Researcher: The target is a PD(D/E)XK endonuclease domain-containing protein: MQLKLVDYSELNSRQKENYNFQKVSAVLADYGFVTLRLTDDWQGADFIAQHIDGERFLKVQLKGRLTFCKKYVGKDLYIAFYETGEWYLLPHDEVLAMVIESSTMADSKSWAEVGEYSFSRLSKNMKILLQPYRIYPNSEAATANNAIEPTLVPRAAHG

The starting binder is a nanobody, numbered sequentially along its chain: QVQLVETGGGLVQPGGSLRLSCAASGFSLNNPLIGWARQVPGKGLEWVSYILSSGMAIYQDSVKGRFTISRDNAKSTVYLQMNSLKPEDTAVYYCATLHADSDDDDGENSWGQGTQVTVSS

In silico complex, binder last:
């Protein structure tokens, strides 16, 4: 049997969800995790990541983009998402607190009235804030993880 | 207007320690995120640590266990205690504020002048 690569854009929504779960699981394997897909969302998690040390596990929500929800607060949940070639895995409540302090998110109708906020894309400053939460397969770890765009270096601070 | 002034850089041997200070002025009570970034020679600028107004601290992996960020709100000062320094830590260290919903290279963030840290035998 000869195998052919699929085009991600040709996948339907359910196929994309399964595809993304397999991809993030492969990245997490390099960090020592085994992933277990949940068939229901009874505690807000899509999957469990269990570390090979047998003691650590993470309850993870797999999102198409960075999303915070009031209903996730206090549940020890992690958010995993993919943006522009990079995977992120972040603790929901800790990062929510950081983003609330550094943005106007809390004043939005979606957060104040609906209790959910999704970022359609990550701004340059958001990528800086989230840099510690980027995860990589081993093949990419040496090349990708420390640079900030040179335009963030203060130009006027010397004047 | 927020103004940030770094002090405490210098030359130190590998394994040594330095303490950076960031004196802040013009802050209101609900300050933005404050943190430390560094410009490593021959590389881009990278964020090192952030501290929330609550005192909760976030670190990049390469400095966890060696660096400690803290703040003294009474003195309007943020500190970075750097222990077990390595030659790889050689950089200009900047104190900065960060506004997460900004795209521009400006204007919303405040940056200090930077302080040189050199780790060399």
């Amino acid at each position: 049997m000869q195998l052919k690569l699929v085009d991600y854009s040709e996948l339907n929504s359910r196929q994309k969800e399964n595809y993304n779960f397999q991809k993030v699981s492969a990245v997490l394997a390099d960090y020592g995790f085994v992933t277990l897909r949940l068939t229901d969302d009874w505690q807000g998690a899509d999957f469990i990541a269990q570390h090979i040390d047998g003691e650590r596990f993470l309850k993870v929500q797999l999102k198409g983009r960075l999303t915070f929800c009031k209903k996730y607060v206090g549940k020890d949940l992690y958010i995993a998402f993919y943006e522009t070639g990079e995977w992120y895995l972040l603790p929901h409540d800790e990062v929510l607190a950081m983003v609330i302090e550094s943005s106007t998110m809390a004043d939005s109708k979606s957060w104040a009235e609906v209790g959910e906020y999704s970022f359609s894309r990550l701004s340059k400053n958001m990528k800086i804030l989230l840099q510690p939460y980027r995860i990589y397969p081993n093949s990419e770890a040496a090349t990708a993880n420390n640079a900030i765009e040179p335009t963030l270096v203060p130009r006027a601070a010397h004047g | 207007q927020v103004q940030l002034v770094e002090t405490g850089g210098g030359l130190v041997q590998p394994g040594g320690s330095l303490r950076l200070s960031c004196a802040a002025s013009g802050f209101s009570l609900n300050n933005p995120l404050i943190g430390w970034a560094r410009q490593v020679p021959g590389k881009g600028l990278e964020w090192v640590s952030y501290i929330l107004s609550s005192g909760m601290a976030i670190y990049q992996d390469s400095v966890k266990g060696r660096f400690t960020i803290s703040r003294d709100n009474a003195k309007s000062t943020v500190y970075l205690q750097m222990n077990s320094l390595k030659p790889e830590d050689t950089a200009v260290y900047y104190c900065a504020t960060l506004h997460a919903d900004s795209d521009d290279d400006d204007g919303e963030n405040s940056w200090g002048q930077g302080t040189q840290v050199t780790v060399s035998s």

How does it sit on the target?

Modeller: Its CDR3 lies against target residues 102 to 104 and 121 to 129, making hydrogen bonds and a salt bridge. CDR2 meets the helix carrying target Glu94, Met98 and Glu101, while Leu33 of CDR1 rests on target Ser102 and Leu129. Framework Leu45, Trp47 and Trp111 touch the target's C-terminal tail. All the structures and binding outcomes here are computational estimates, and none has been measured.

Researcher: What happens with N31R, L52Y and D103N, one mutation in each CDR?

Modeller: The variant is predicted to bind worse, so the start remains the parent sequence, the design on which the next step builds. Binder Asn31 has no steady contact, but Leu52 lies against target Met98 and Glu101, and binder Asp103 pairs with target Arg121. Neutral asparagine cannot keep that salt bridge, though without a reliable pose the cause is uncertain.

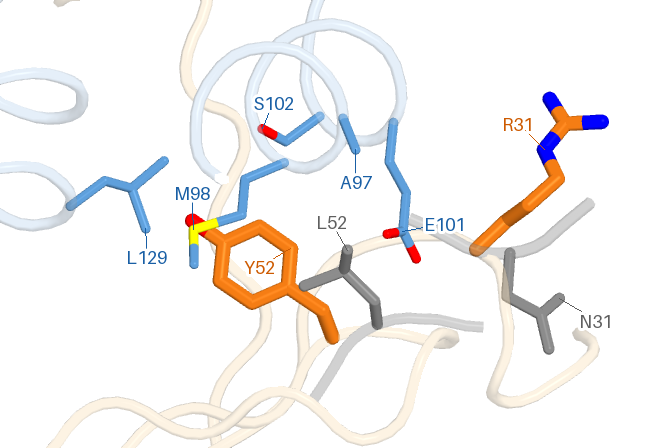
L52Y and N31R with target Met98, Glu101 and Leu129, showing old side chains in gray, new ones in orange and target residues in blue. Each close-up shows one of several predicted models, with close polar atoms joined by dashes; the text counts only contacts that most of the models share.

Researcher: And M56F, in CDR2?

Modeller: It scores level with the parent sequence and is not kept. Methionine and phenylalanine both rest on target Glu94, so the ring finds no new partner.

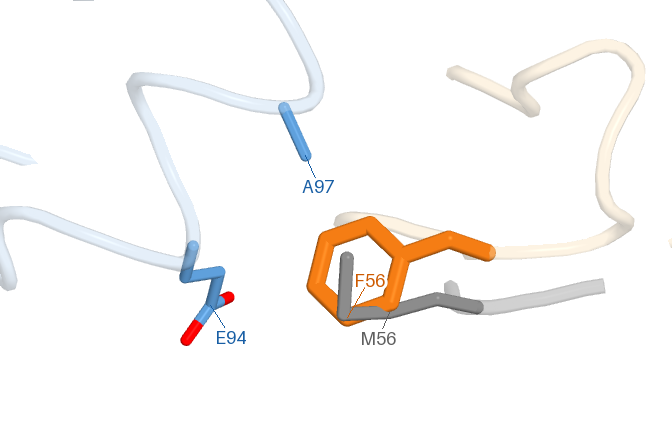
M56F beside target Glu94 and Ala97.

Researcher: What about L33Y, L52F and S53N?

Modeller: The modelled interface deteriorates sharply, and they are dropped. In the parent sequence, binder Leu33 and Leu52 fit against the target's helices, and binder Ser53 hydrogen-bonds to target Glu101. Two larger rings may crowd that patch, but no dependable pose is available to confirm it.

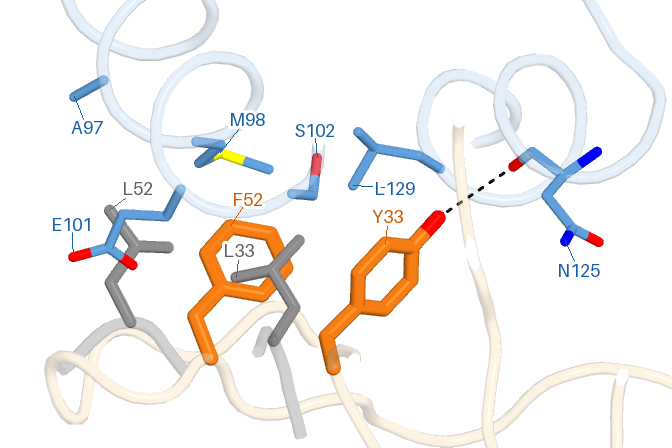
L52F and L33Y with target Met98, Glu101, Ser102 and Leu129.

Researcher: How does P32K in CDR1 fare with L98I in CDR3?

Modeller: The pair is predicted to bind better and enters the parent sequence. Binder Lys32 only grazes target Glu101, as proline does. Binder Ile98 keeps leucine's contacts with target Asn125 and Leu129 but leaves Ile128. The pose shifts, so binder Trp47 trades target Ile128 for Pro132, and binder Leu33 reaches target Glu101. A freer CDR1 backbone or isoleucine's different branching could reseat the nanobody, but their effects cannot be separated.

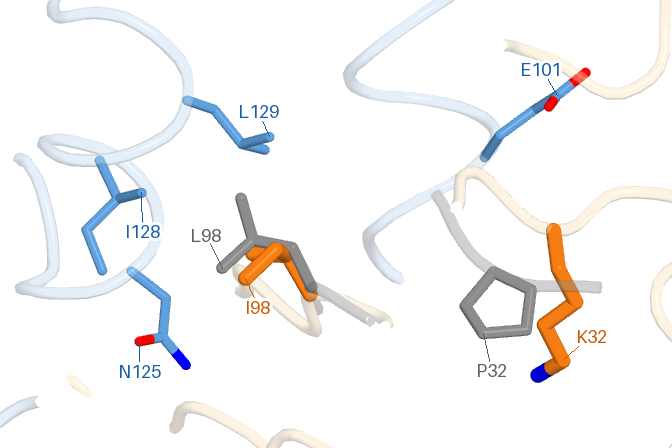
L98I and P32K with target Glu101, Asn125, Ile128 and Leu129.

Researcher: What does A100Y do in CDR3?

Modeller: It scores below the parent sequence, so alanine stays. Binder Ala100 touches target Asn125 and Met126 and makes a backbone hydrogen bond with target Ser102. Tyrosine keeps that bond and the Met126 contact, and extends to target Ser103, Phe119 and Ser123. However, the pose moves, and binder Asp101 loses its contact with target Ser103. Accommodating the ring seems to cost more than it brings.

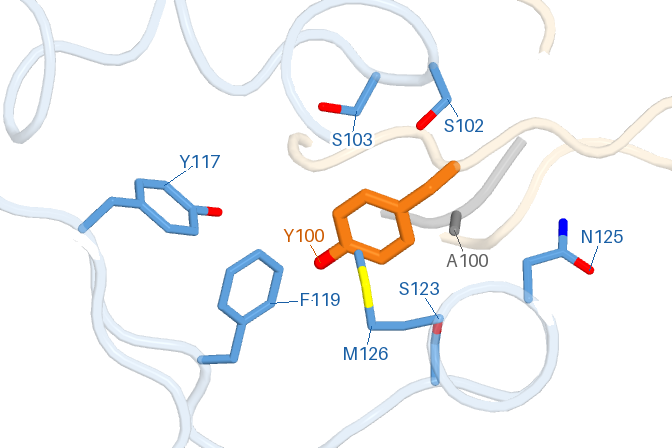
A100Y among target Ser103, Phe119, Ser123 and Met126.

Researcher: And H99N, next door?

Modeller: The modelled interface improves, and Asn99 is carried forward. Both residues hydrogen-bond to target Asn125 through their backbone, so the direct contact does not explain the gain. The smaller side chain may let the loop settle differently: binder Leu33 and Ala100 now touch target Ser102, and binder Leu45 meets target Leu152.

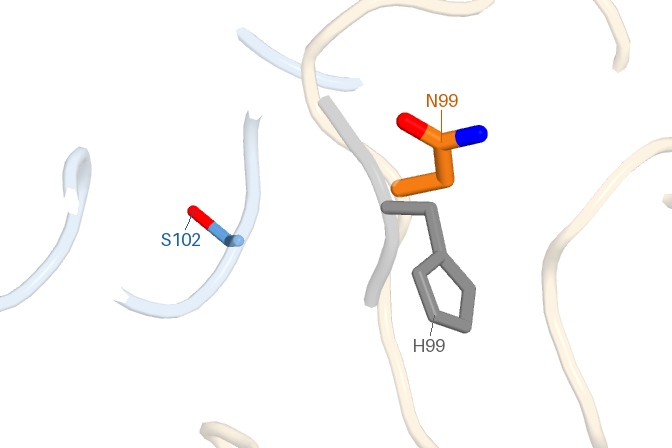
H99N near target Ser102.

Researcher: What comes of L52A, S53D and M56F, all in CDR2?

Modeller: Together they score above the parent sequence, and all three are adopted. Binder Leu52 contacts target Ala97, Met98 and Glu101, whereas alanine only brushes the latter two. Binder Asp53 keeps the backbone bond to target Glu101 but loses serine's side-chain bond and puts like charges close together. Binder Phe56 now reaches target Met98 as well as Glu94. Since M56F alone makes no difference earlier, trimming residue 52 may give the ring room, though no single mutation can take the credit.

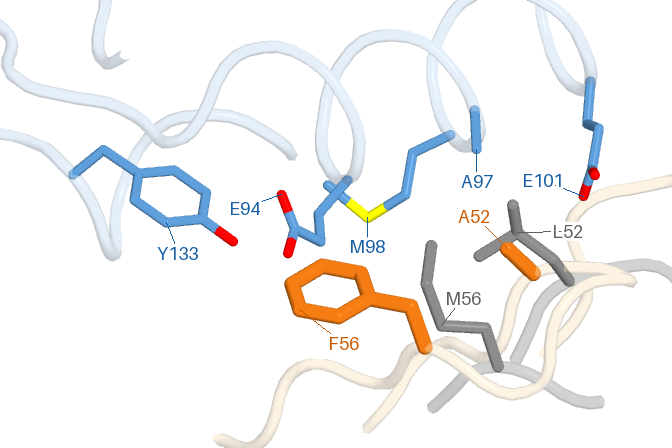
L52A and M56F with target Glu94, Ala97, Met98 and Glu101.

Researcher: How about D105P, further along CDR3?

Modeller: Predicted binding is about the same, and the parent sequence stands. The residue's contact moves from target Val153 to Leu152, and binder Trp111 loses touch with Val153. The acid appears dispensable here.

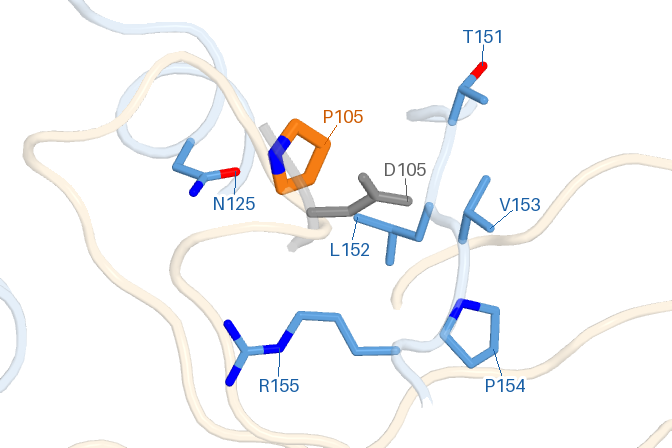
D105P alongside target Leu152, Val153 and Pro154.

Researcher: And D106R with E108L, in the same loop?

Modeller: Again the modelled interface holds steady, and neither is retained. These positions make no lasting target contact before or after, which probably explains why so large a change in charge matters so little.

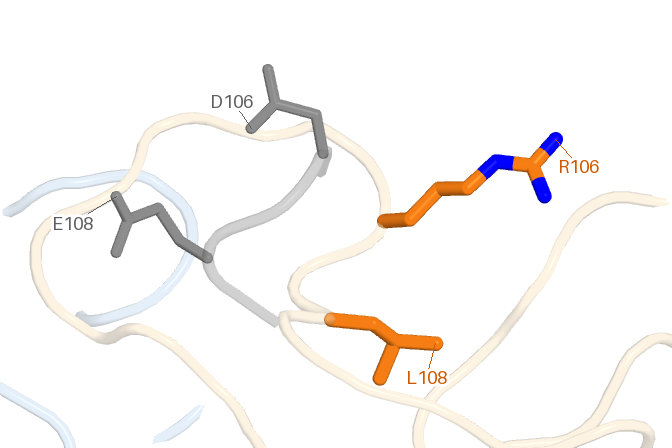
D106R and E108L, with the old binder laid onto the new pose and no target residue near enough to draw.

Researcher: What about Y50T in CDR2 with D101L in CDR3?

Modeller: This step is predicted to bind far worse and is discarded. Binder Asp101 hydrogen-bonds to the backbone and side chain of target Thr104. Leucine cannot, although it finds target Met105 and Phe119. Binder Thr50 keeps target Leu129 but exchanges Leu152 for Met98, and the shifted pose breaks the backbone bond between binder Leu33 and target Glu101. Losing the polar anchor, the aromatic ring or both could be responsible.

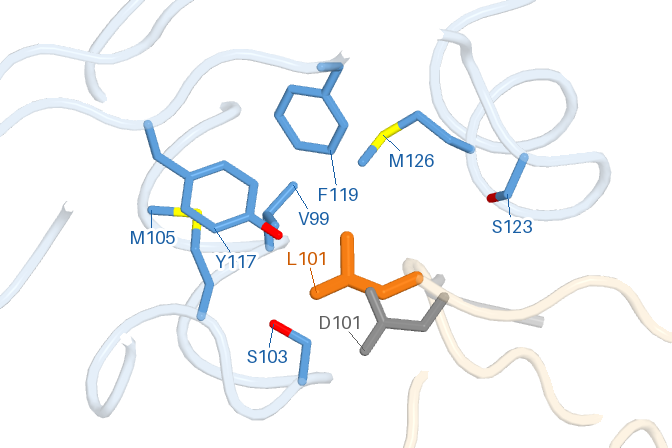
D101L among target Ser103, Met105 and Phe119.

Researcher: How do F56N, I98E and S102G fare?

Modeller: They score far below the parent sequence, which stays. No trustworthy pose emerges, so I can only reason from the old contacts. Asparagine replaces a ring lying on target Glu94 and Met98, and glutamate would put a charge beside hydrophobic target Leu129. Glycine might loosen the backbone through which binder Ser102 bonds to target Asn125.

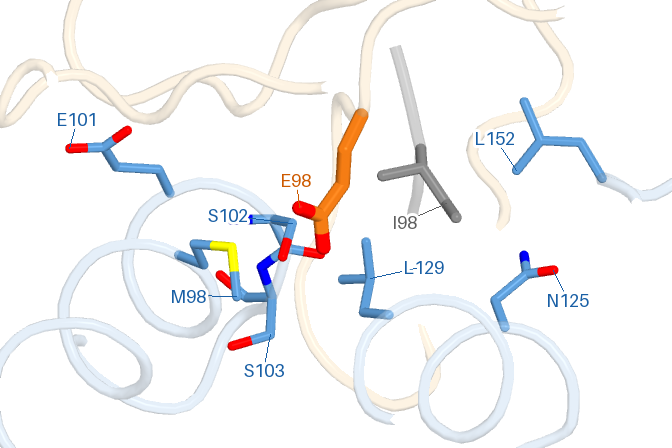
I98E laid onto the earlier design's pose, with target Ser102, Asn125 and Leu129.

Researcher: What follows from F56L and D103V?

Modeller: The modelled interface deteriorates greatly, so neither is kept. Binder Leu56 preserves the contacts with target Glu94 and Met98. Valine, however, loses aspartate's salt bridge to target Arg121, its contact with Ser123 and its bond to the Lys124 backbone. Binder Ser102 also lets go of target Asn125. That points toward D103V without isolating it.

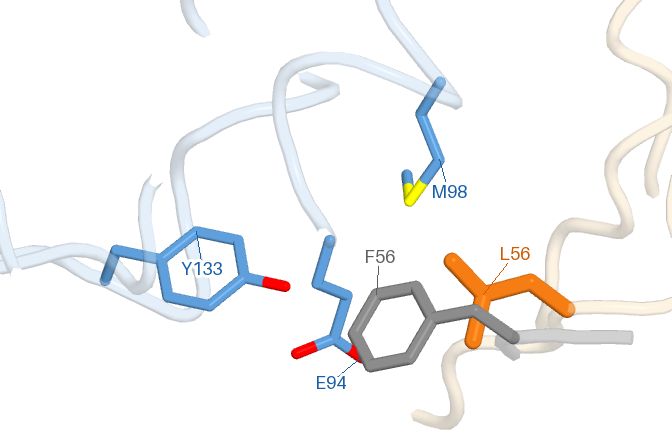
F56L with target Glu94, Met98 and Tyr133.

Researcher: And E108L by itself?

Modeller: It scores on a par with the parent sequence and is left out. Leucine reaches target Leu152, where glutamate has no steady partner, and binder Asp105 gains a salt bridge to target Lys124. Binder Trp111 loses target Val153, and the exchange brings no clear benefit.

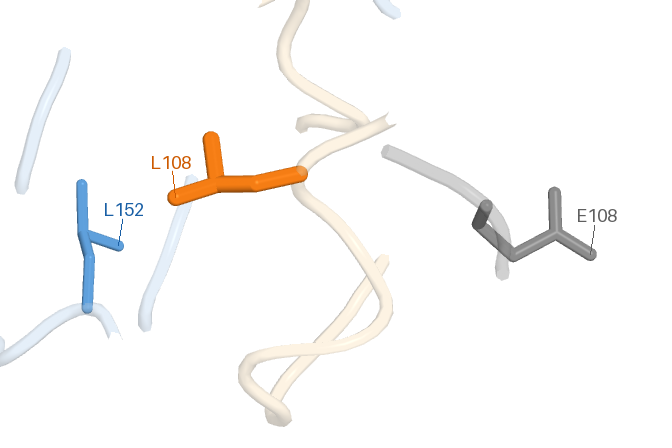
E108L near target Leu152, with the old binder laid onto the new pose.

Researcher: What does D103S do?

Modeller: It is predicted to bind far worse, so aspartate stays. Serine holds none of the contacts with target Arg121, Ser123 or Lys124, and binder Ser102 again loses its bonds to target Asn125. Here the mutation acts alone. The likely explanation is that the carboxylate anchors this stretch of CDR3, which also fits the outcomes of the asparagine and valine variants.

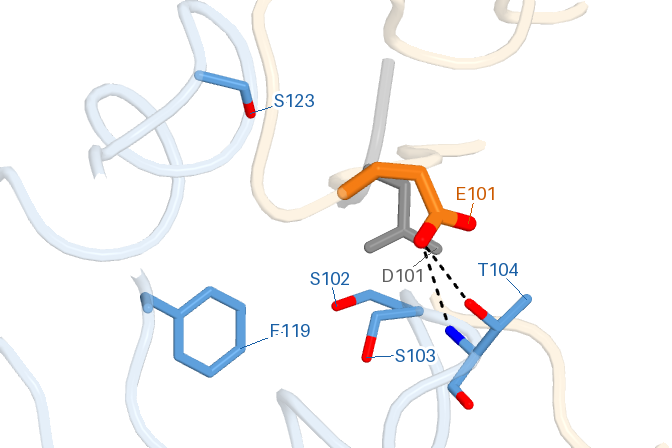
The earlier mutation D101E is shown with target Ser103, Thr104 and Ser123.

Researcher: That D101E belongs to the step between E108L and D103S, where it comes with D53G and I98L. How does that combination fare?

Modeller: It scores far below the same parent sequence and is not kept. Binder Gly53 retains the backbone bond to target Glu101, binder Leu98 still touches target Asn125 and Leu129, and binder Glu101 still bonds to target Thr104, so these contacts explain little. The pose does shift, costing binder Leu33 its backbone bond to target Glu101 and binder Tyr50 its contact with target Leu129. Any of the three mutations could contribute.

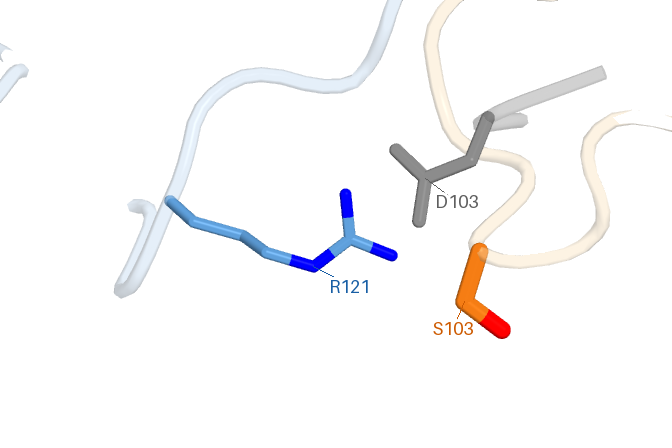
D103S near target Arg121, with the old binder laid onto the new pose.

Researcher: Which design comes out best overall?

Modeller: The one carrying P32K, L52A, S53D, M56F, L98I and H99N, which has a confidently modelled interface and is predicted to bind far better than the start: QVQLVETGGGLVQPGGSLRLSCAASGFSLNNKLIGWARQVPGKGLEWVSYIADSGFAIYQDSVKGRFTISRDNAKSTVYLQMNSLKPEDTAVYYCATINADSDDDDGENSWGQGTQVTVSS

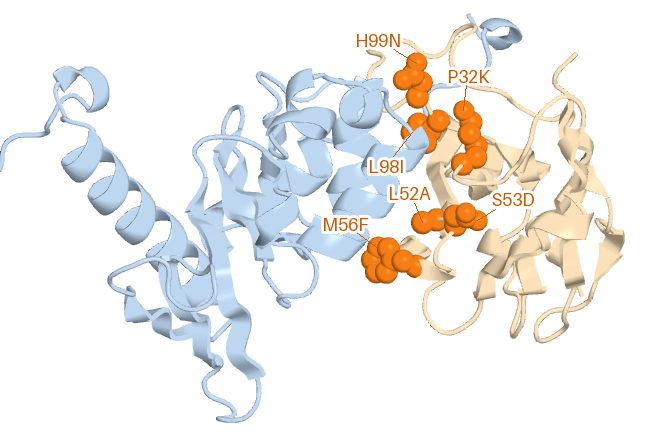
The final complex, with the target pale blue, the binder pale orange and side chains that differ from the start as orange spheres.

Researcher: So what does this target want from a binder?

Modeller: The predictions favor a closely fitted, polar CDR3. The clearest need is binder Asp103 facing target Arg121. Binder Asp101 at target Thr104 also looks worth keeping, although it never changes alone. Binder Asn99, a small Ala100 and Ser102 supply backbone hydrogen bonds.

Around them, the predictions favor hydrophobic cover: binder Leu33, Tyr50 and Ile98 on target Leu129, binder Phe56 and Ile58 on target Met98, and framework Leu45, Trp47 and Trp111 on the target's tail. A small residue at binder position 52 is part of the favored CDR2 combination.

They argue against neutral residues at binder position 103 and a bulky ring at 100, and more tentatively against rings at 33 and 52 or a charge at 98. The mutations at binder positions 105, 106 and 108 make little predicted difference.